User: What surface does this 93-residue minibinder cover on its target, a Rieske (2Fe-2S) protein from Cellvibrionaceae?

Target: MFHPLEKLHLLHEGYKRAFKVGHLHLLLIQSEGRTFLIENRCPHMDSPLGNGSVRQDIIRCPKHGIEFNLLTGKGSAPGCLAPLKIFTPAYEGNLIGIVL

Starting binder: QSLRELLDEMYRKQFRLMERLERRAEEEEDEEELEEFDEEVLREVDRLFEDFSEMIKKLPPEDRPIAYLFIRIMARIMARFLHLLRQRRRRRQ

This is the structural model for those sequences.
């Protein structure tokens, strides 16, 4: 089932907004020509990522500065840190969203 | 009527709107007028994409996937345009 999140004409470079779909906490990001849809939860301490800085394919958690690759979910911290959950955006007309 | 003609029409509609918005933005200098302008811009752009969606419904189903991809591209162009337009006005303030 398609769940719309945003209108594509509003998805400007630097866009970053949080959404909730059921129990999922999502963060939609448009950065440097790329669109990312991730879980809005840092795997390290479960803090929100909405205020994190985004540069290229990296988001930096605001709490502890751990960086995650937005393409792979892999974090920069050593050890057994779970990866950031990455979702594939879906599209319907001029809408971007998620299929669940 | 044809996929090509429909895509050309969408392109022309969007380009004409963008030209009008750019001219109006050059005329607006007051902060209060800027907020009203932003609201009008969003309404006009929303209407444009509603029109695109309706135009696609007139196509055979086999042509619609390409038309949706085109709308996605046009929306990206519009997003960049709107963002640039807002940035230019901020610098003048």
């Amino acid at each position: 089932m398609f769940h719309p999140l945003e209108k594509l004409h509003l998805l400007h470079e630097g866009y970053k907004r949080a959404f909730k779909v059921g129990h999922l906490h999502l963060l939609l990001i448009q950065s440097e020509g790329r669109t990312f849809l991730i879980e809005n939860r840092c795997p390290h301490m479960d803090s929100p990522l909405g205020n994190g800085s985004v540069r290229q394919d990296i988001i930096r958690c605001p709490k502890h500065g751990i960086e995650f690759n937005l393409l792979t979910g892999k974090g920069s911290a050593p050890g057994c840190l779970a990866p950031l959950k990455i979702f594939t955006p879906a599209y319907e007309g001029n809408l971007i969203g998620i299929v669940l | 009527q044809s996929l090509r003609e429909l895509l050309d029409e969408m392109y022309r509609k969007q380009f004409r709107l963008m030209e009008r918005l750019e001219r109006r933005a050059e005329e607006e200098e007051d902060e209060e007028e800027l907020e009203e302008f932003d609201e009008e811009v969003l309404r006009e752009v929303d209407r444009l994409f509603e029109d695109f969606s309706e135009m696609i419904k007139k196509l055979p189903p086999e042509d619609r996937p390409i038309a949706y991809l085109f709308i996605r591209i046009m929306a990206r162009i519009m997003a960049r345009f709107l963002h640039l337009l807002r940035q230019r006005r901020r610098r003048r303030q």

Model: Its second and third helices cover a short target helix, Leu8 to Leu10, plus nearby strand and loop residues including Lys7, His12, Tyr91, Gly93 and Asn94. All structures and effects here are computed, not measured. Each design makes replacements in the parent, the best binder so far.

User: In which direction does Asp46Trp push binding?

Model: Sharply downward, in the prediction. Asp46, on the second helix, forms a salt bridge with target Lys7 and a hydrogen bond to target His9. Bulky, uncharged tryptophan probably cannot substitute, and no reliable complex emerges.

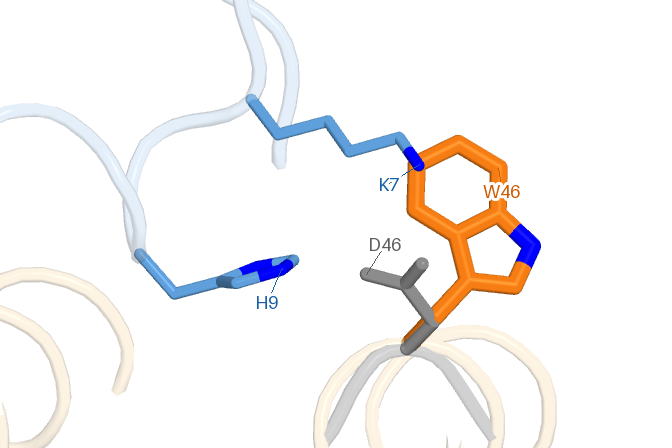
Asp46Trp overlaid on the parent's pose near target Lys7 and His9, with the old side chain gray, the new orange and target residues blue. Each close-up shows one of several predicted models, with close polar atoms joined by dashes; the text follows the consensus of the predictions, so the two can differ.

User: Could Tyr68Gln+Arg80Glu give a tighter hold?

Model: Yes, a tighter predicted hold, so this becomes the parent. Both sit on the third helix. Gln68 adds a hydrogen bond to the target's Gly93 backbone, which tyrosine only lay against. Unlike the unengaged arginine, Glu80 bonds to the target's Glu13 backbone, despite their like charges. Binder Ser53 also gains hydrogen bonds to target Asn94, while a few other contacts lapse. Neither replacement can take sole credit.

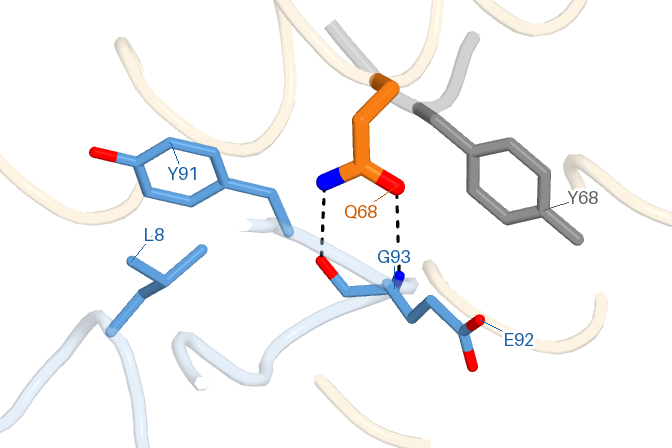
Tyr68Gln beside target Leu8, Tyr91, Glu92 and Gly93.

User: My colleague thinks Leu34Val+Arg76Ala binds more poorly than the parent. Is that true?

Model: No, it is predicted to bind more strongly, and both replacements carry forward. Position 34 makes no lasting contact either way. Arg76 gives up a salt bridge to target Glu13 and a hydrogen bond to the target's Leu11 backbone, but binder Ala79 now meets target Leu10 and Leu11. Perhaps shedding the long side chain lets the third helix settle closer.

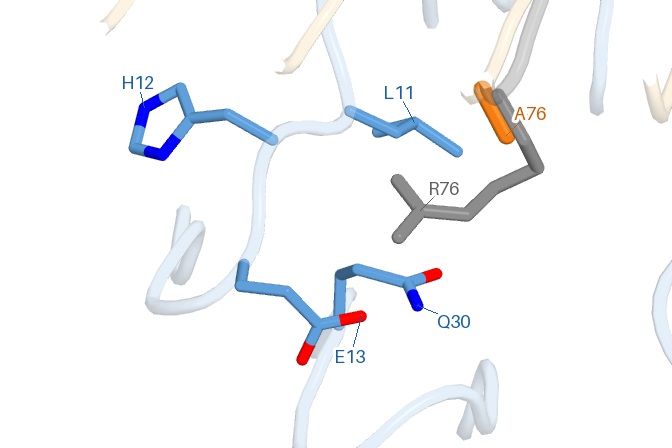
Arg76Ala near target Leu11, His12, Glu13 and Gln30.

User: Does Val45Leu strengthen or weaken the complex?

Model: It greatly weakens the modelled complex. Both side chains rest against target His9, so the contacts don't explain it; leucine may simply be too long.

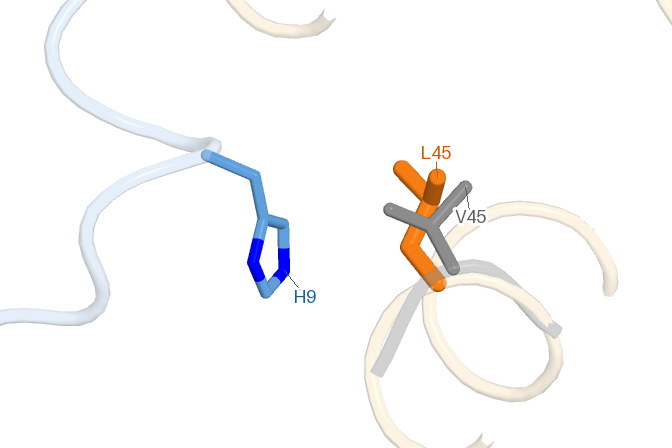
Val45Leu beside target His9.

User: Does Phe49Leu+Gln68Glu make the binder stick better?

Model: No, predicted binding is much worse, without a dependable pose. The pair removes the ring lying against target His9 and Asn94 and puts a charge on the hydrogen-bond partner of target Gly93. Either could be responsible.

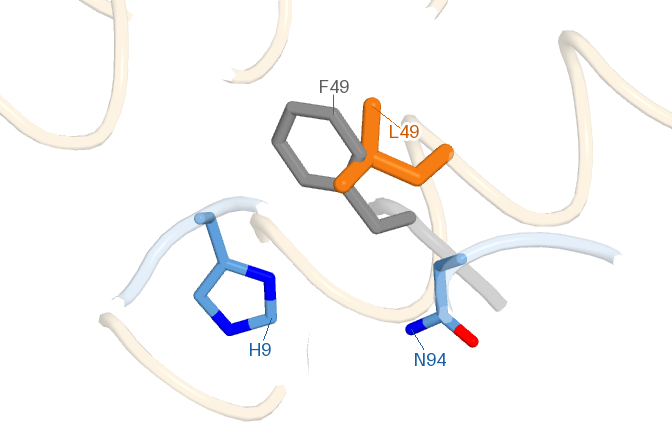
Phe49Leu near target His9 and Asn94.

User: Predict how Ile71Val+Ala79Ser shifts affinity.

Model: Downward; predicted affinity drops. Position 71 only grazes the target either way. Ala79 nestles against target residues His9 through His12, whereas serine keeps the histidines and loses both leucines. A hydroxyl may suit those greasy neighbors poorly, though valine could contribute.

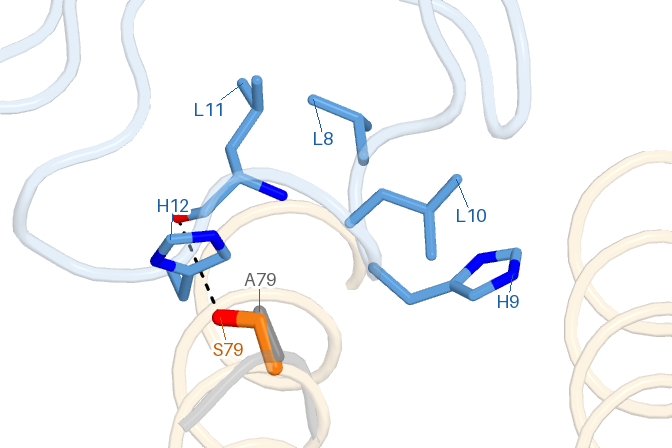
Ala79Ser beside target Leu8 through His12.

User: Which way does Asp46Ser+Gln68Pro push binding?

Model: Steeply downward, with no trustworthy pose predicted. Serine cannot form the salt bridge to target Lys7, while proline cannot donate a hydrogen bond to target Gly93 and may bend the third helix.

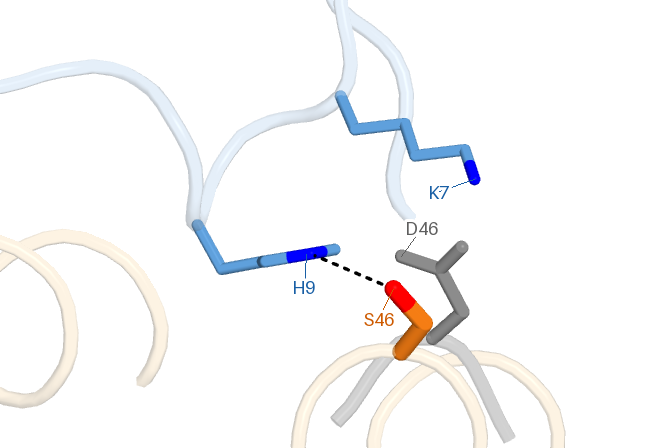
Asp46Ser near target Lys7 and His9.

User: Could Asp46Glu+Ala79Phe tighten the hold?

Model: No, the expected hold is far looser, and the placement uncertain. Glutamate keeps the charge that pairs with target Lys7 but reaches farther, while phenylalanine puts a ring where a methyl met the target's short helix. Either might spoil the fit.

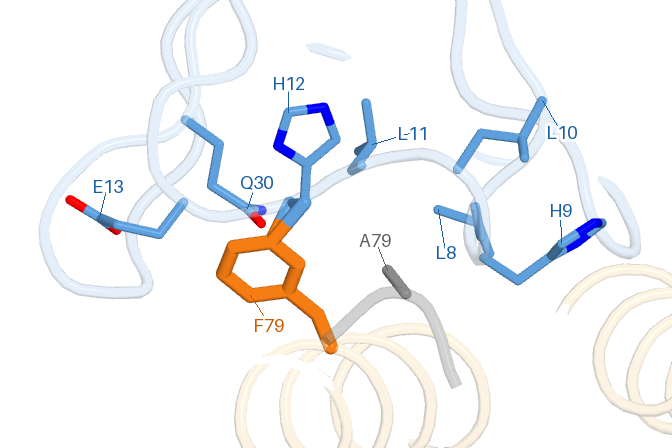
Ala79Phe near target Leu8 through Glu13, and Gln30.

User: Is my colleague right that Glu80Gln+Arg91Ala binds more poorly?

Model: No, predicted binding is comparable, and the parent stays. Gln80 loses touch with target His12 but keeps the hydrogen bond to the target's Glu13 backbone, suggesting that the charge is dispensable. Binder position 91 makes no lasting contact either way.

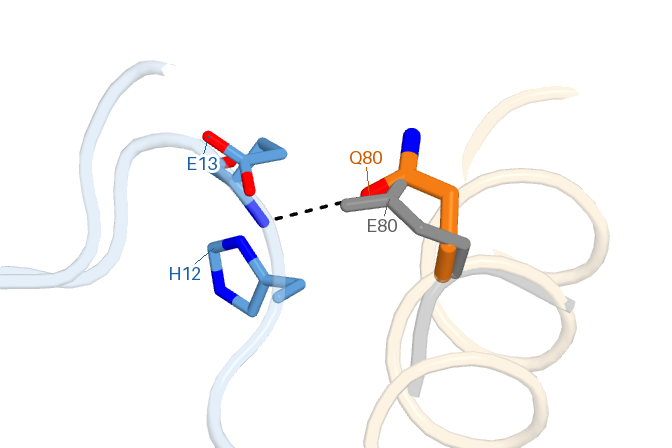
Glu80Gln beside target His12 and Glu13.

User: Does Leu82Ile strengthen or weaken the complex?

Model: Neither, by the prediction, so the parent is kept. Both isomers only brush target His9, which probably leaves their branching unimportant.

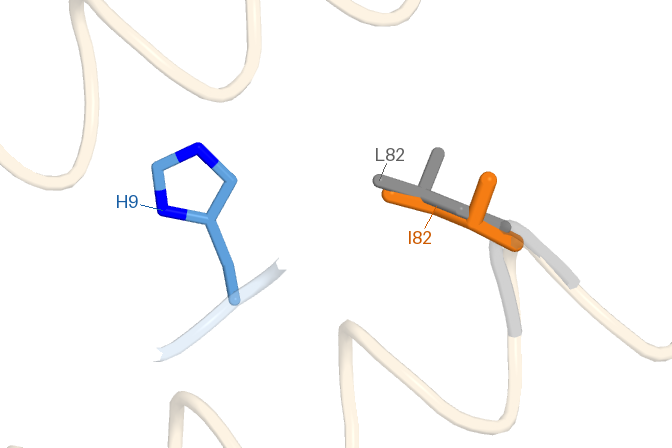
Leu82Ile near target His9.

User: Does Arg72Phe+Ala75Met help the binder stick?

Model: No, computed binding is far worse, with no convincing complex. In the parent's third helix, Arg72 leans on target Tyr91, and Ala75 fits against target Leu8 and His9. Methionine may crowd that spot, but the arginine's loss could matter too.

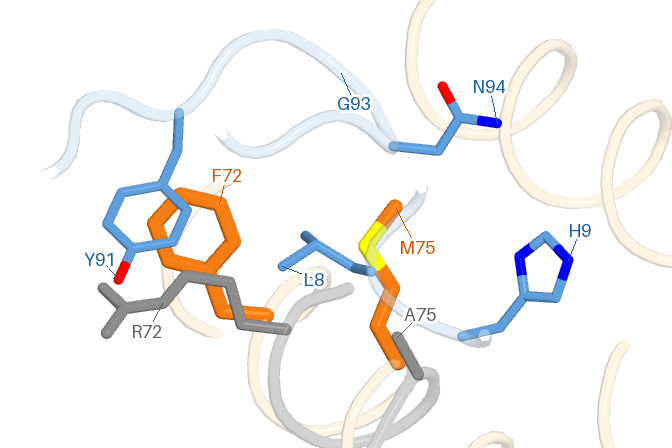
Arg72Phe+Ala75Met near target Leu8, His9, Tyr91, Gly93 and Asn94.

User: Where do you expect Phe49Tyr+Glu80Leu to move affinity?

Model: Far downward, in the model. Tyr49 still meets target His9 and Asn94, but Leu80 cannot hydrogen-bond to target Glu13 and disengages. Binder Ala79 also loses target Leu10, Leu11 and His12. That part of the helix may lift away, though tyrosine's hydroxyl could share the blame.

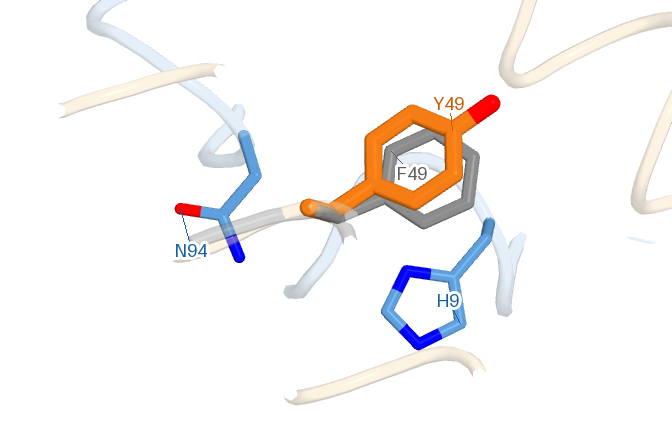
Phe49Tyr beside target His9 and Asn94.

User: In which direction does Phe49Gln push binding?

Model: Strongly downward, as predicted for this lone replacement. Glutamine still touches target His9 and Asn94, but binder Ala75 loses its contact with that histidine. A flexible amide seems a poor stand-in for a flat, nonpolar ring.

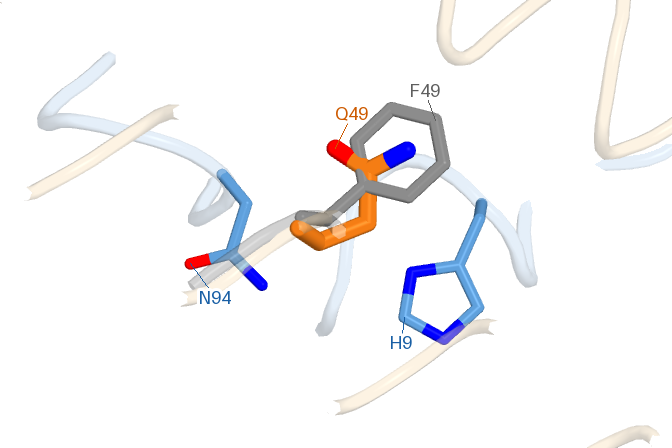
Phe49Gln beside target His9 and Asn94.

User: Could Ala79Phe alone give a tighter hold?

Model: No, a much looser predicted hold, with no credible pose. The ring is damaging even without Asp46Glu, probably because the space against target residues His9 through His12 fits little beyond a methyl.

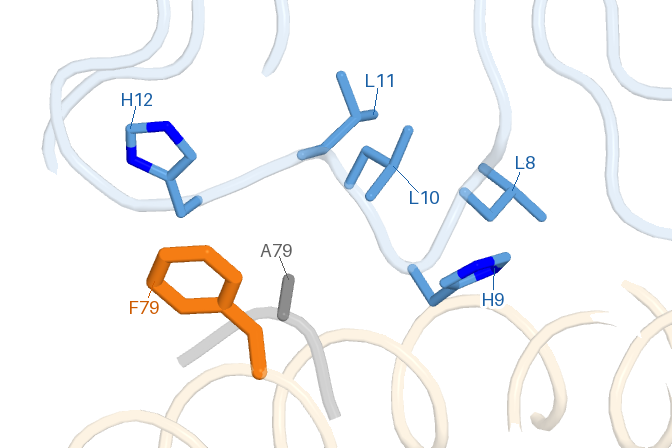
Ala79Phe near target Leu8 through His12.

User: My colleague expects Val45Ala to bind more poorly. Do you agree?

Model: No, predicted binding is stronger, making this the parent. Alanine only skims target His9, where valine pressed against it. Together with the leucine result, this suggests that less bulk lets the histidine seat better.

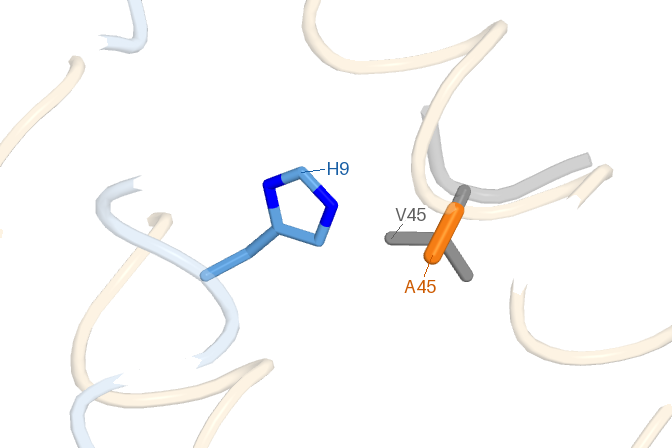
Val45Ala beside target His9.

User: Does Ser53Asp strengthen or weaken the complex?

Model: It weakens the predicted complex. Ser53, on the second helix, touches target Gly93 and hydrogen-bonds to both the backbone and side chain of target Asn94. Aspartate loses all of this, plausibly because it cannot donate a hydrogen bond as a hydroxyl does.

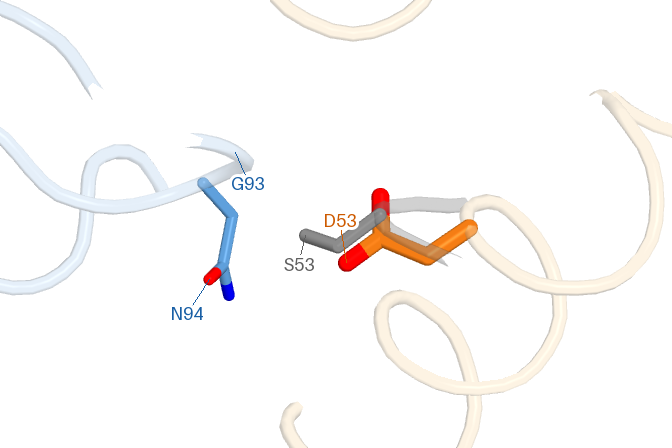
Ser53Asp near target Gly93 and Asn94.

User: Does Leu42Phe+Ala75Met make the binder stick better?

Model: No, predicted binding is much worse, and no reliable pose remains. Leu42 only grazes target Leu10, while Ala75 lies close against target Leu8 and His9. Both designs containing Met75 fare badly, which hints at crowding, but neither isolates it.

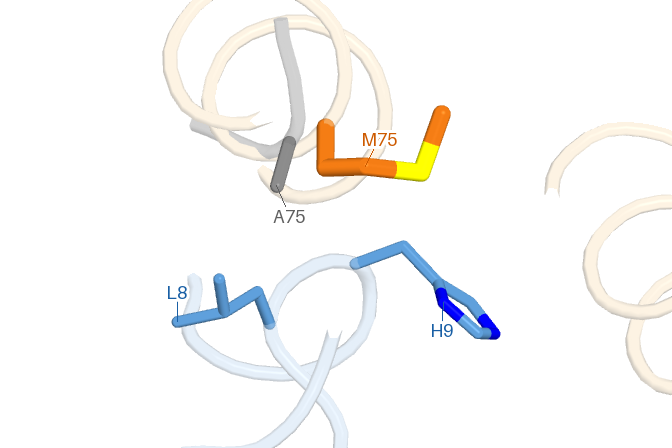
Ala75Met near target Leu8 and His9.

User: Which design is best overall, and what does this target want?

Model: The best carries Leu34Val+Val45Ala+Tyr68Gln+Arg76Ala+Arg80Glu. It is predicted to bind far better than the starting binder, with a confidently modelled interface.

Final binder: QSLRELLDEMYRKQFRLMERLERRAEEEEDEEEVEEFDEEVLREADRLFEDFSEMIKKLPPEDRPIAQLFIRIMAAIMAEFLHLLRQRRRRRQ

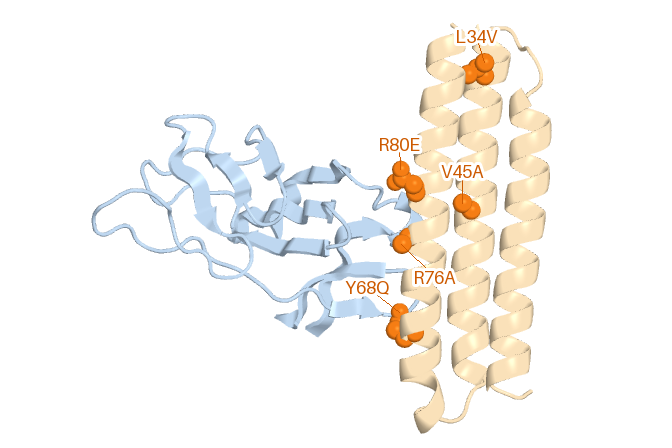
The whole final complex, with the target pale blue, the binder pale orange and side chains that differ from the start as orange spheres.

The predictions favor a close fit around target His9, made by the binder's Phe49 ring, Met78 and small alanines at 45, 75 and 79. Around that center they favor polar partners on the binder: Asp46 for target Lys7 and His9, Ser53 for target Asn94, Gln68 for the target's Gly93 backbone, and glutamate or glutamine at 80 for the target's Glu13 backbone. Binder Arg72 and His83 cover target Tyr91 and His12.

They disfavor bulk at binder positions 45, 46 and 79, glutamine at 49 and aspartate at 53. From paired replacements only, they also caution against methionine at 75, serine at 79, leucine at 80, and other substitutes for Asp46, Phe49 or Gln68.